A helical minibinder against a phage gp6-like connector protein

The starting design is a 65-residue minibinder that lays two helices against the largely helical surface of its target, a phage gp6-like head-tail connector protein from Hymenobacter.

Target sequence: MTTHNQEAYRALRAYLTHLLTDPRDTALENIPAPLRASVEAFLLGKTVYHDAADRPVIYAHDLAAWAHQVVHMSGLEYPVSLATVDINSLRQAMAA

Starting design: SDRKLELLKALAEILHAKLREIRRIRREARRRGGEAEREAERRARRIFREMERFADEVFAKADSL

Computed backbone of the complex, before any changes:
Amino acid sequence: MTTHNQEAYRALRAYLTHLLTDPRDTALENIPAPLRASVEAFLLGKTVYHDAADRPVIYAHDLAAWAHQVVHMSGLEYPVSLATVDINSLRQAMAA
Amino acid sequence: SDRKLELLKALAEILHAKLREIRRIRREARRRGGEAEREAERRARRIFREMERFADEVFAKADSL
């Protein structure tokens, strides 16, 4: 796996884990340390807010956009190759 | 290697669609109120648990590649 694809894989995995844990806004400190610089760079010029503990919090839609950008920069268009994506179709693809 | 990314991108599409469905179900139930909201929450939790289990399948397959 190339360096860009490895970064895209890690970013997408972290994003999906976030969606499955808490699909709301999240504090920057909850982003895995290897990815924080990438997220911070994406957030330059964007509005972030602070929670009650004065921690910077990222809107869920910005995290989604960041993940999409990282995958796009890997050279893989999102979505790739699946004209219609559903659970059954993906299970079939995984079984092959 | 691109196969791993294809699987996770497909999973992301599925999760985004399911989350949109959950938001729609909750929004519609809120307009009706009461028992409709309780039913919507039960349905949403069921959808979310299914997503969690399926995501584990996809992660396991992707890790094996």
């Amino acid at each position: 796996m190339t360096t860009h694809n490895q970064e895209a894989y890690r970013a997408l995995r972290a994003y999906l884990t976030h969606l499955l844990t808490d699909p709301r806004d999240t504090a920057l400190e909850n982003i895995p340390a290897p990815l924080r610089a990438s997220v911070e760079a994406f957030l330059l010029g964007k509005t972030v807010y602070h929670d009650a503990a004065d921690r910077p919090v990222i809107y869920a839609h910005d995290l989604a956009a960041w993940a999409h950008q990282v995958v796009h920069m890997s050279g893989l268009e999102y979505p790739v190759s699946l004209a219609t994506v559903d659970i059954n179709s993906l299970r079939q693809a995984m079984a092959a | 290697s691109d196969r791993k990314l294809e699987l996770l991108k497909a999973l992301a599409e599925i999760l985004h669609a399911k989350l949109r469905e959950i938001r729609r179900i909750r929004r519609e139930a809120r307009r009706r109120g009461g028992e409709a909201e309780r039913e919507a929450e039960r349905r949403a939790r069921r959808i979310f648990r299914e997503m969690e289990r399926f995501a584990d399948e996809v992660f396991a397959k992707a890790d094996s590649l």

On the binder's first helix, Leu5, Leu8 and Leu15 follow the target helix running through Asn5 and Leu20, while Ala10 and Ile14 meet target Leu90. On the second, Phe54 and Phe59 add nonpolar contact, and Glu57 and Asp63 pair with target arginines. Each trial makes substitutions in the best binder so far, called the baseline. All structures and effects on binding are computed rather than measured.

1. Isoleucine 14 to phenylalanine with aspartate 63 to leucine is expected to lower affinity greatly. Binder Ile14 rests against target Val85, Asp86, Ile87 and Leu90, and Asp63 bonds to target Tyr9 and Arg13. The variant cannot be placed reliably, perhaps because the ring crowds its site or leucine cannot make those bonds.

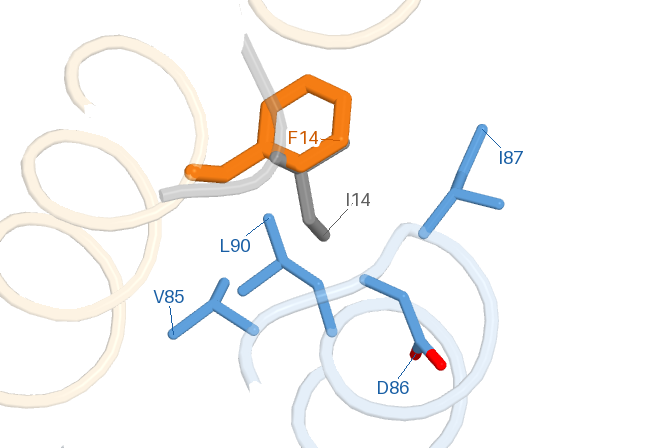
Isoleucine 14 to phenylalanine beside target Val85, Ile87 and Leu90, with the old side chain gray, the new orange and target residues blue. Only one of the repeated predictions is pictured each time, with dashes for its possible hydrogen bonds; the discussion ignores those that don't recur across predictions.

2. Compared with the baseline, the binder carrying lysine 4 to tryptophan and methionine 51 to phenylalanine shows a large predicted loss of affinity. Binder Lys4 lies against target Met1 and Tyr9, while Met51 grazes target Leu20. No dependable complex emerges, and either rigid ring may fit poorly where a flexible chain sits.

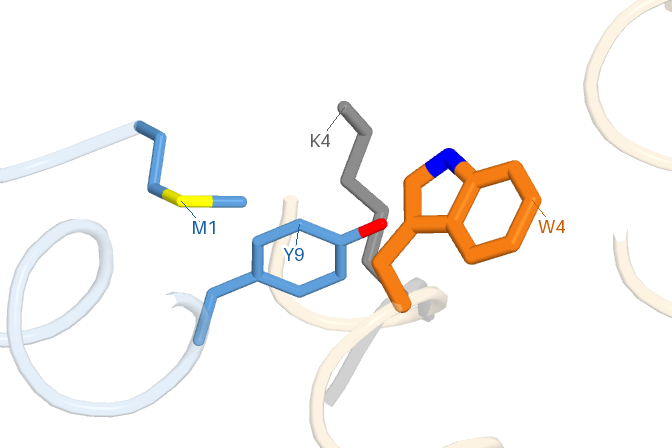
Lysine 4 to tryptophan, overlaid near target Met1 and Tyr9.

3. Applied together, glutamate 13 to lysine and glutamate 57 to methionine are predicted to be very detrimental to binding. One reverses a charge beside target Tyr78 and Val85, and the other removes the salt bridge to target Arg91. Either could explain why the binder's placement becomes uncertain.

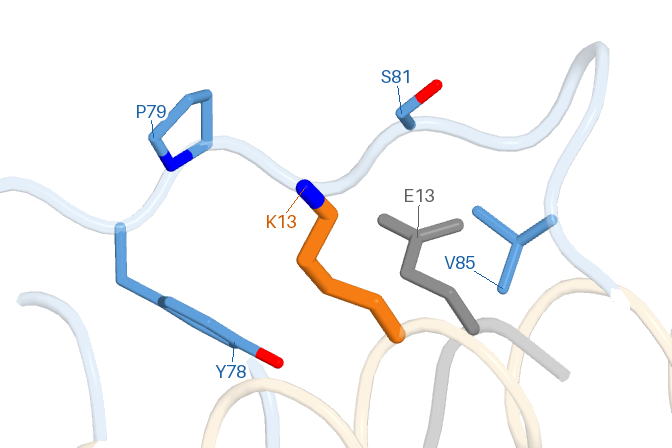
Glutamate 13 to lysine near target Tyr78 and Val85.

4. Under arginine 3 to tryptophan and lysine 61 to isoleucine, modelled affinity moves sharply downward. The original side chains hydrogen-bond to the target backbone at Ala93 and Met94, respectively. Losing these bonds may be why the variant finds no clear position.

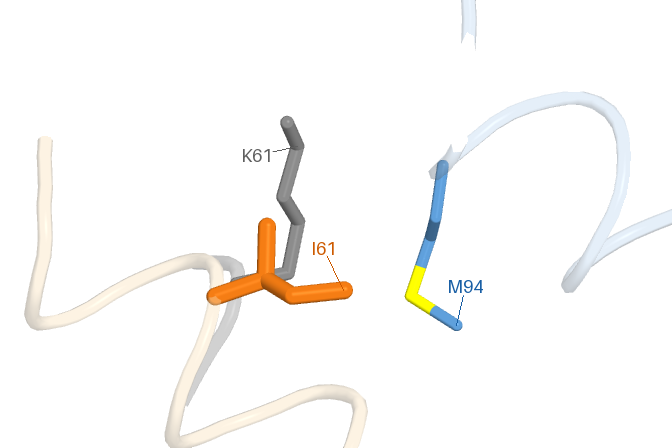
Lysine 61 to isoleucine, overlaid near target Met94.

5. The takeaway for phenylalanine 54 to valine with phenylalanine 59 to glutamine is that predicted binding deteriorates severely. Binder Phe54 covers target Ile87, Leu90, Arg91 and Met94, and Phe59 covers target Arg13, Leu16 and Leu20. Without both rings there is no convincing complex, plausibly because too little nonpolar surface is buried.

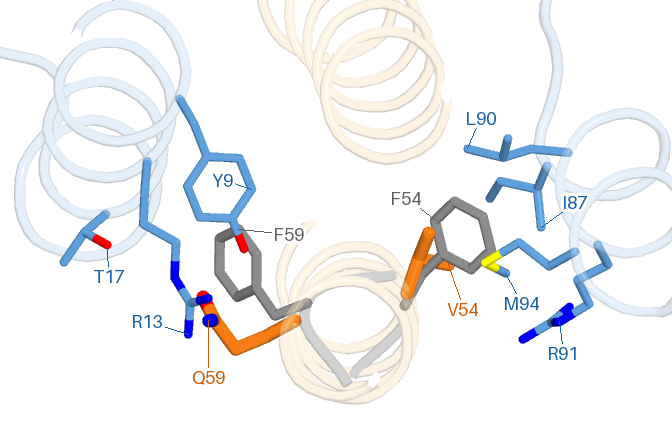
Phenylalanine 54 to valine and phenylalanine 59 to glutamine, overlaid near target Arg13, Ile87 and Met94.

6. Leucine 5 to phenylalanine with glutamate 57 to isoleucine is expected to weaken binding considerably. Binder Leu5 sits among target Asn5, Ala8 and Leu76, where a ring may not fit, and isoleucine cannot pair with target Arg91. The variant's placement is too uncertain to separate these explanations.

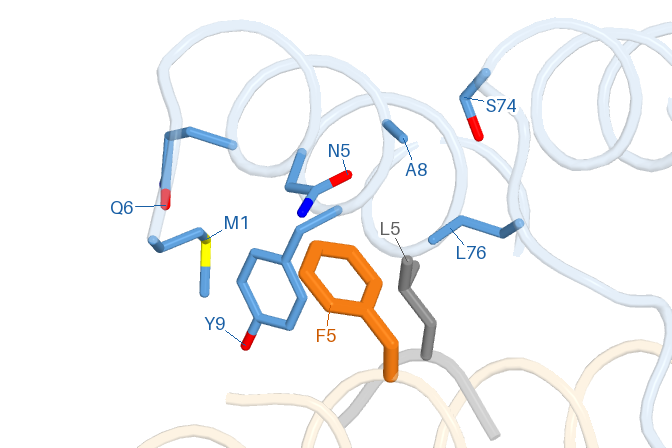
Leucine 5 to phenylalanine near target Asn5, Ala8 and Leu76.

7. Relative to the baseline, the binder carrying alanine 10 to serine and isoleucine 14 to valine shows a steep loss of computed affinity. Both original residues touch target Leu90, and the variant lacks a reliable arrangement. Added polarity or reduced bulk may suit this nonpolar patch poorly.

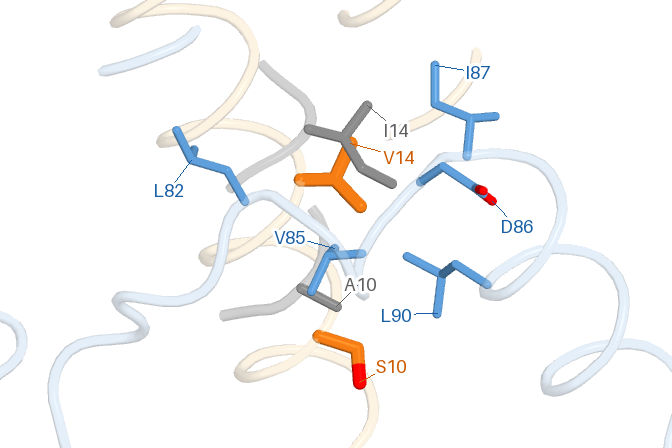
Alanine 10 to serine and isoleucine 14 to valine near target Val85, Ile87 and Leu90.

8. Applied to this binder, glutamate 6 to alanine and aspartate 63 to glutamate are predicted to benefit binding. Binder Glu6 has no steady partner, whereas Ala6 brushes target Leu76, Tyr78 and Val80. The longer Glu63 keeps the hydrogen bond to target Tyr9 and the salt bridge to Arg13. Binder Leu19 and Phe48 also gain contact with target Pro23, and binder Ala62 with target Tyr9, suggesting closer seating overall. Both substitutions enter the baseline.

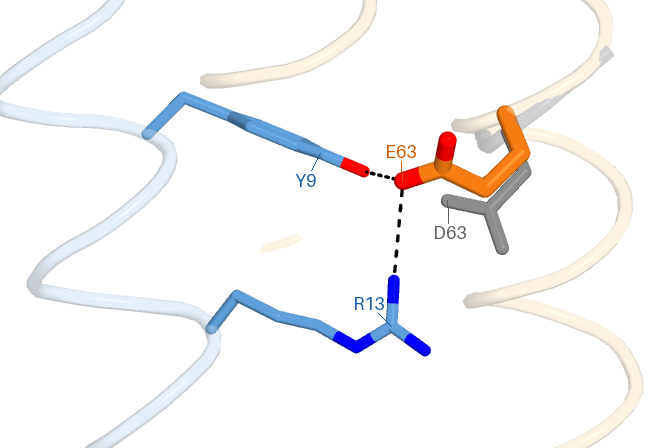
Aspartate 63 to glutamate near target Tyr9 and Arg13.

9. Under leucine 5 to phenylalanine and alanine 10 to leucine, predicted affinity falls steeply. In the baseline, Leu5 meets target Ala8, Tyr9 and Leu76, and Ala10 meets target Leu90. The variant has no well-defined placement, suggesting that at least one site lacks room for more bulk.

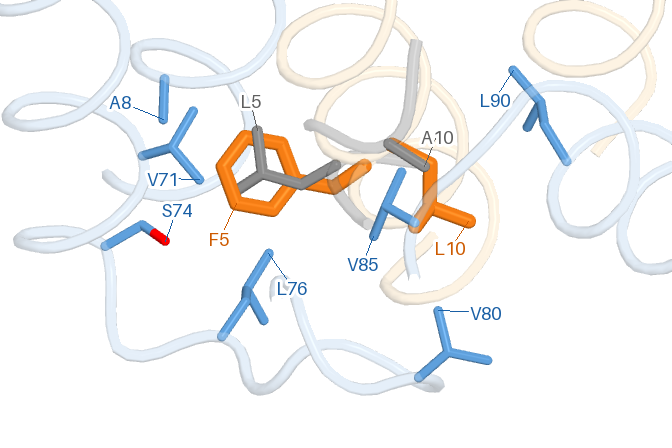
Leucine 5 to phenylalanine and alanine 10 to leucine near target Ala8, Leu76 and Leu90.

10. For glutamate 57 to aspartate with glutamate 63 to methionine, the prediction is much poorer binding. No trustworthy complex results. The shorter acid may struggle to reach target Arg91, and methionine cannot reproduce the polar bonds to target Tyr9 and Arg13.

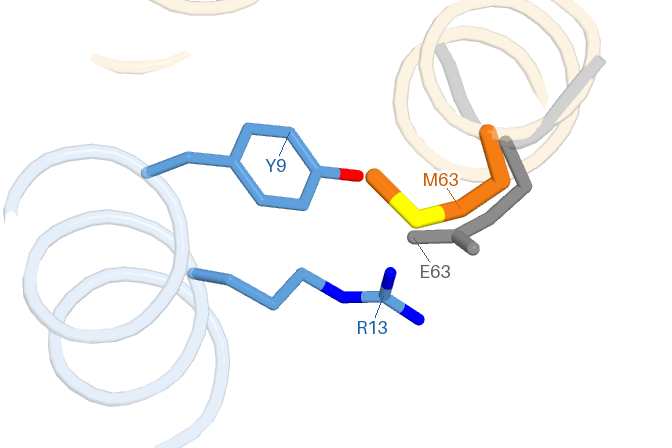
Glutamate 63 to methionine, overlaid near target Tyr9 and Arg13.

11. Alanine 12 to leucine with leucine 15 to phenylalanine is expected to raise affinity greatly. Binder Ala12 only skims target Leu16, whereas leucine settles against target Tyr15, Leu16 and Ala67. Binder Phe15 retains contact with target Leu19 and Leu20 and adds Leu16. Among other shifts, binder His16 reaches target Ala64, while binder Phe59 leaves target Leu20. Together the larger side chains probably fill spare hydrophobic space, and both are carried forward.

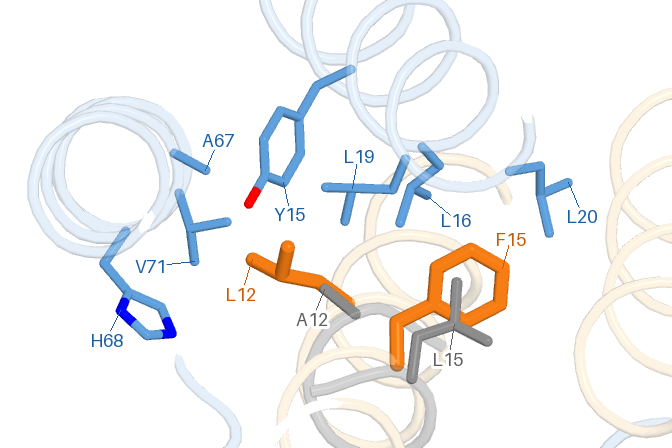
Alanine 12 to leucine and leucine 15 to phenylalanine near target Tyr15, Leu16, Leu20 and Ala67.

12. Compared with the new baseline, the binder carrying alanine 6 to arginine and glutamate 63 to aspartate shows essentially no change in predicted affinity. Binder position 6 trades contact with target Tyr78 for a light touch on Leu76. Asp63 loses the hydrogen bond to target Tyr9 but keeps the Arg13 salt bridge, which may matter more. Neither substitution is retained.

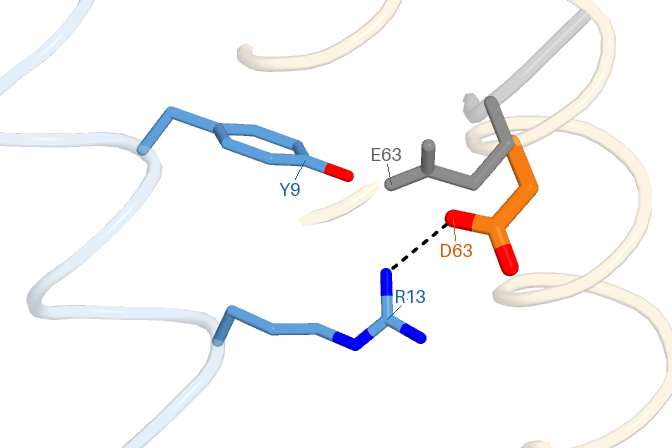
Glutamate 63 to aspartate near target Tyr9 and Arg13.

13. Applied together, leucine 8 to isoleucine and alanine 10 to serine are predicted to harm binding severely. Binder Leu8 nestles among target Tyr9, Leu12, Arg13 and Leu16. Altered branching there, or a hydroxyl beside target Leu90, may explain why the variant cannot be positioned with confidence.

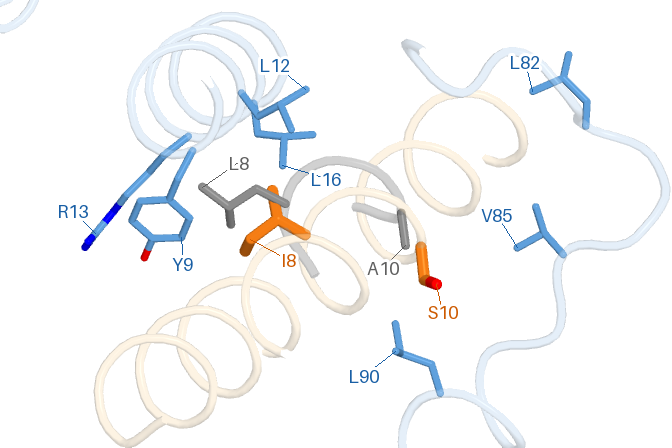
Leucine 8 to isoleucine and alanine 10 to serine near target Leu12, Leu16 and Leu90.

14. Under leucine 5 to methionine and lysine 18 to asparagine, computed affinity drops sharply. Binder Leu5 contacts target Asn5, Ala8, Tyr9 and Leu76, while Lys18 scarcely reaches target Ile87. Losing leucine's shape seems the likelier cause, but the variant gives no reliable structure to confirm this.

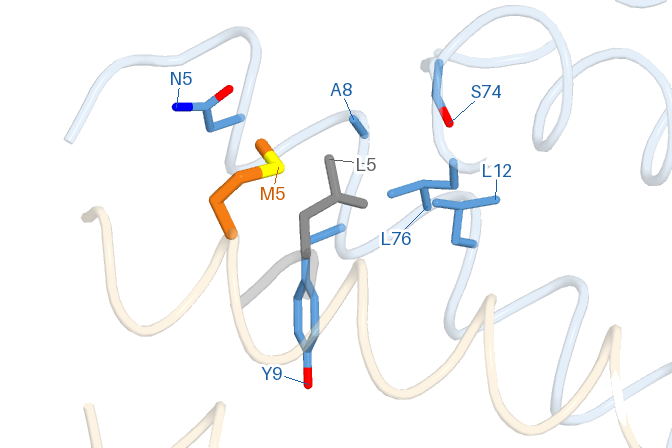
Leucine 5 to methionine near target Ala8, Tyr9 and Leu76.

15. The result for arginine 3 to threonine with glutamate 57 to proline is that modelled binding deteriorates greatly. Neither residue at binder position 3 has a steady partner here. Pro57 exchanges the salt bridge to target Arg91 for faint contact with Met94 and may distort its own helix. Binder Leu7, Lys9 and Glu13 also lose contacts.

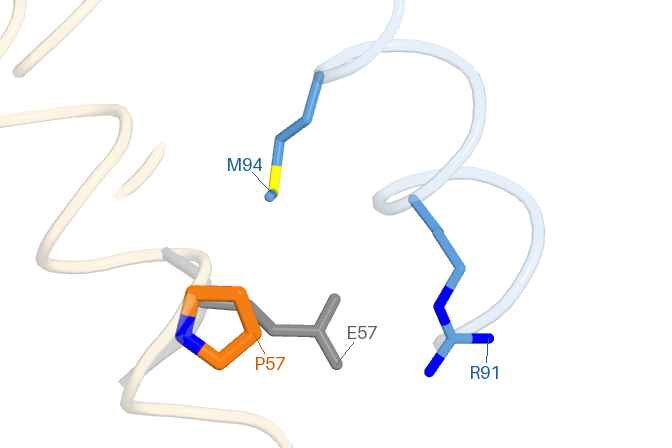
Glutamate 57 to proline near target Arg91 and Met94.

16. Alanine 6 to glutamine with alanine 55 to methionine is expected to lower affinity substantially. Binder position 6 loses target Tyr78, and Glu13 loses target Leu82. Yet Met55 rests against target Leu16, where alanine only grazes Leu20, so the contacts do not readily explain so large a decline.

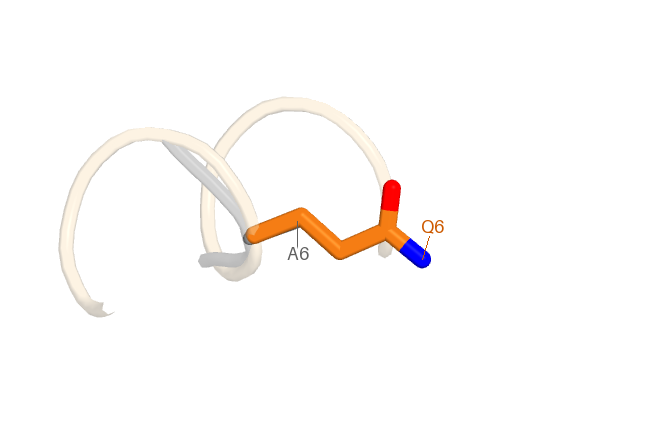
Alanine 6 to glutamine, overlaid with no target residue close enough to draw.

17. Against the baseline, the binder carrying leucine 19 to phenylalanine and phenylalanine 54 to valine shows about the same predicted affinity. Binder Phe19 keeps contact with target Leu19 and Pro23. Val54 holds only target Ile87, but binder Val58 reaches target Leu90, perhaps compensating. This hints that losing Phe59 weighs more in trial 5, although the backgrounds differ. The baseline stands.

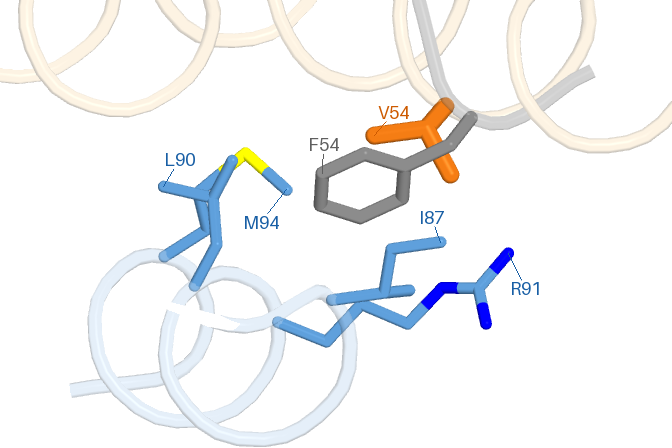
Phenylalanine 54 to valine near target Ile87, Leu90 and Met94.

18. Applied to this binder, alanine 6 to glutamate and leucine 19 to arginine are predicted to be highly detrimental to binding. Binder Glu6 loses target Tyr78, while Arg19 still touches target Leu19 and Pro23, a nonpolar surface probably ill suited to charge. Binder Leu12 and His16 also separate from target Ala67 and Tyr15, respectively.

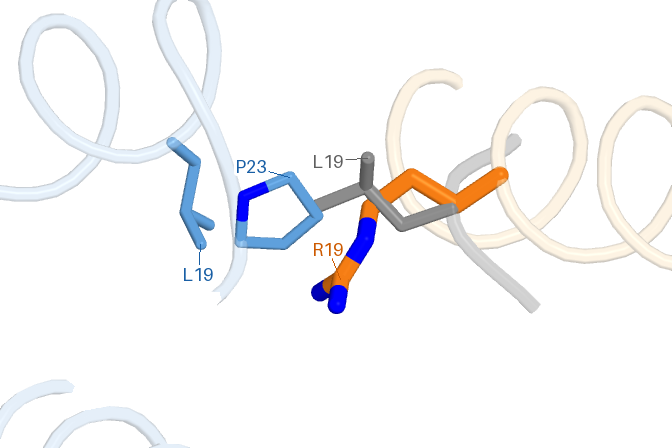
Leucine 19 to arginine near target Leu19 and Pro23.

19. Under glutamate 13 to valine and glutamate 63 to tyrosine, expected affinity moves far downward. In the baseline, Glu13 hydrogen-bonds to target His68 and touches Leu82, while Glu63 engages target Tyr9 and Arg13. Removing either acid could account for the variant's unresolved placement.

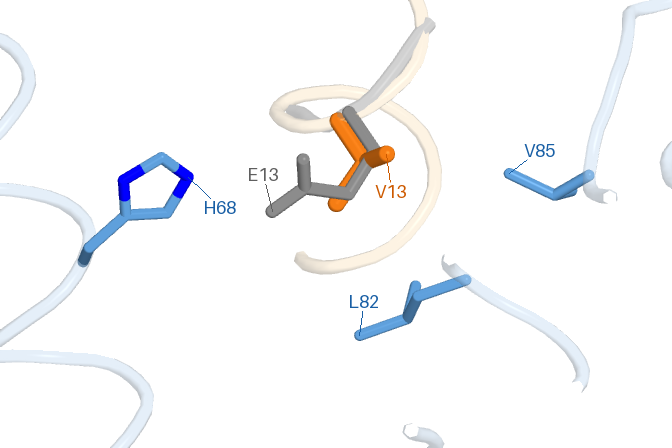
Glutamate 13 to valine, overlaid near target His68, Leu82 and Val85.

The best design comes from trial 11 and carries glutamate 6 to alanine, alanine 12 to leucine, leucine 15 to phenylalanine and aspartate 63 to glutamate. Its interface is confidently modelled, and its predicted binding is far better than that of the starting design.

Final design: SDRKLALLKALLEIFHAKLREIRRIRREARRRGGEAEREAERRARRIFREMERFADEVFAKAESL

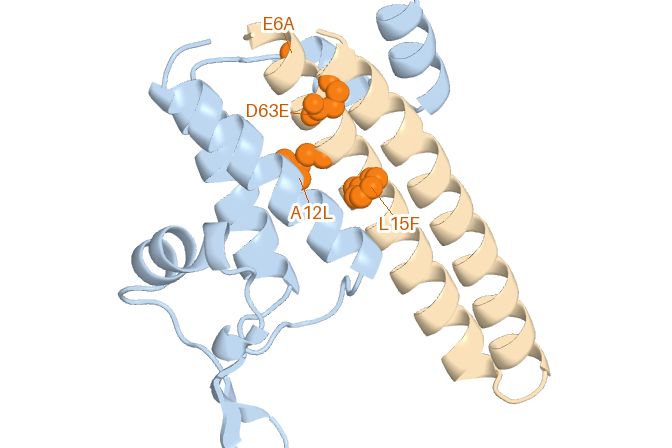
The final complex, with the target pale blue, the binder pale orange and side chains that differ from the start as orange spheres.

Because substitutions come in pairs, preferences at single positions remain inferences. The predictions favor a hydrophobic first helix, with binder Leu8, Leu12 and Phe15 gathered around target Leu16 and supported by Phe59 from the second helix. They favor keeping the shapes of binder Leu5, beside target Ala8 and Leu76, and of binder Ala10 and Ile14, beside target Leu90. Around this core they favor acids: binder Glu13 facing target His68, Glu57 facing target Arg91, and glutamate or aspartate at 63 facing target Arg13.

Binder positions 19 and 54 appear to accept other nonpolar side chains, and position 6 accommodates alanine or arginine. The predictions argue against removing the paired acids, reshaping positions 5, 8, 10 and 14, placing charge at 19, or introducing proline at 57.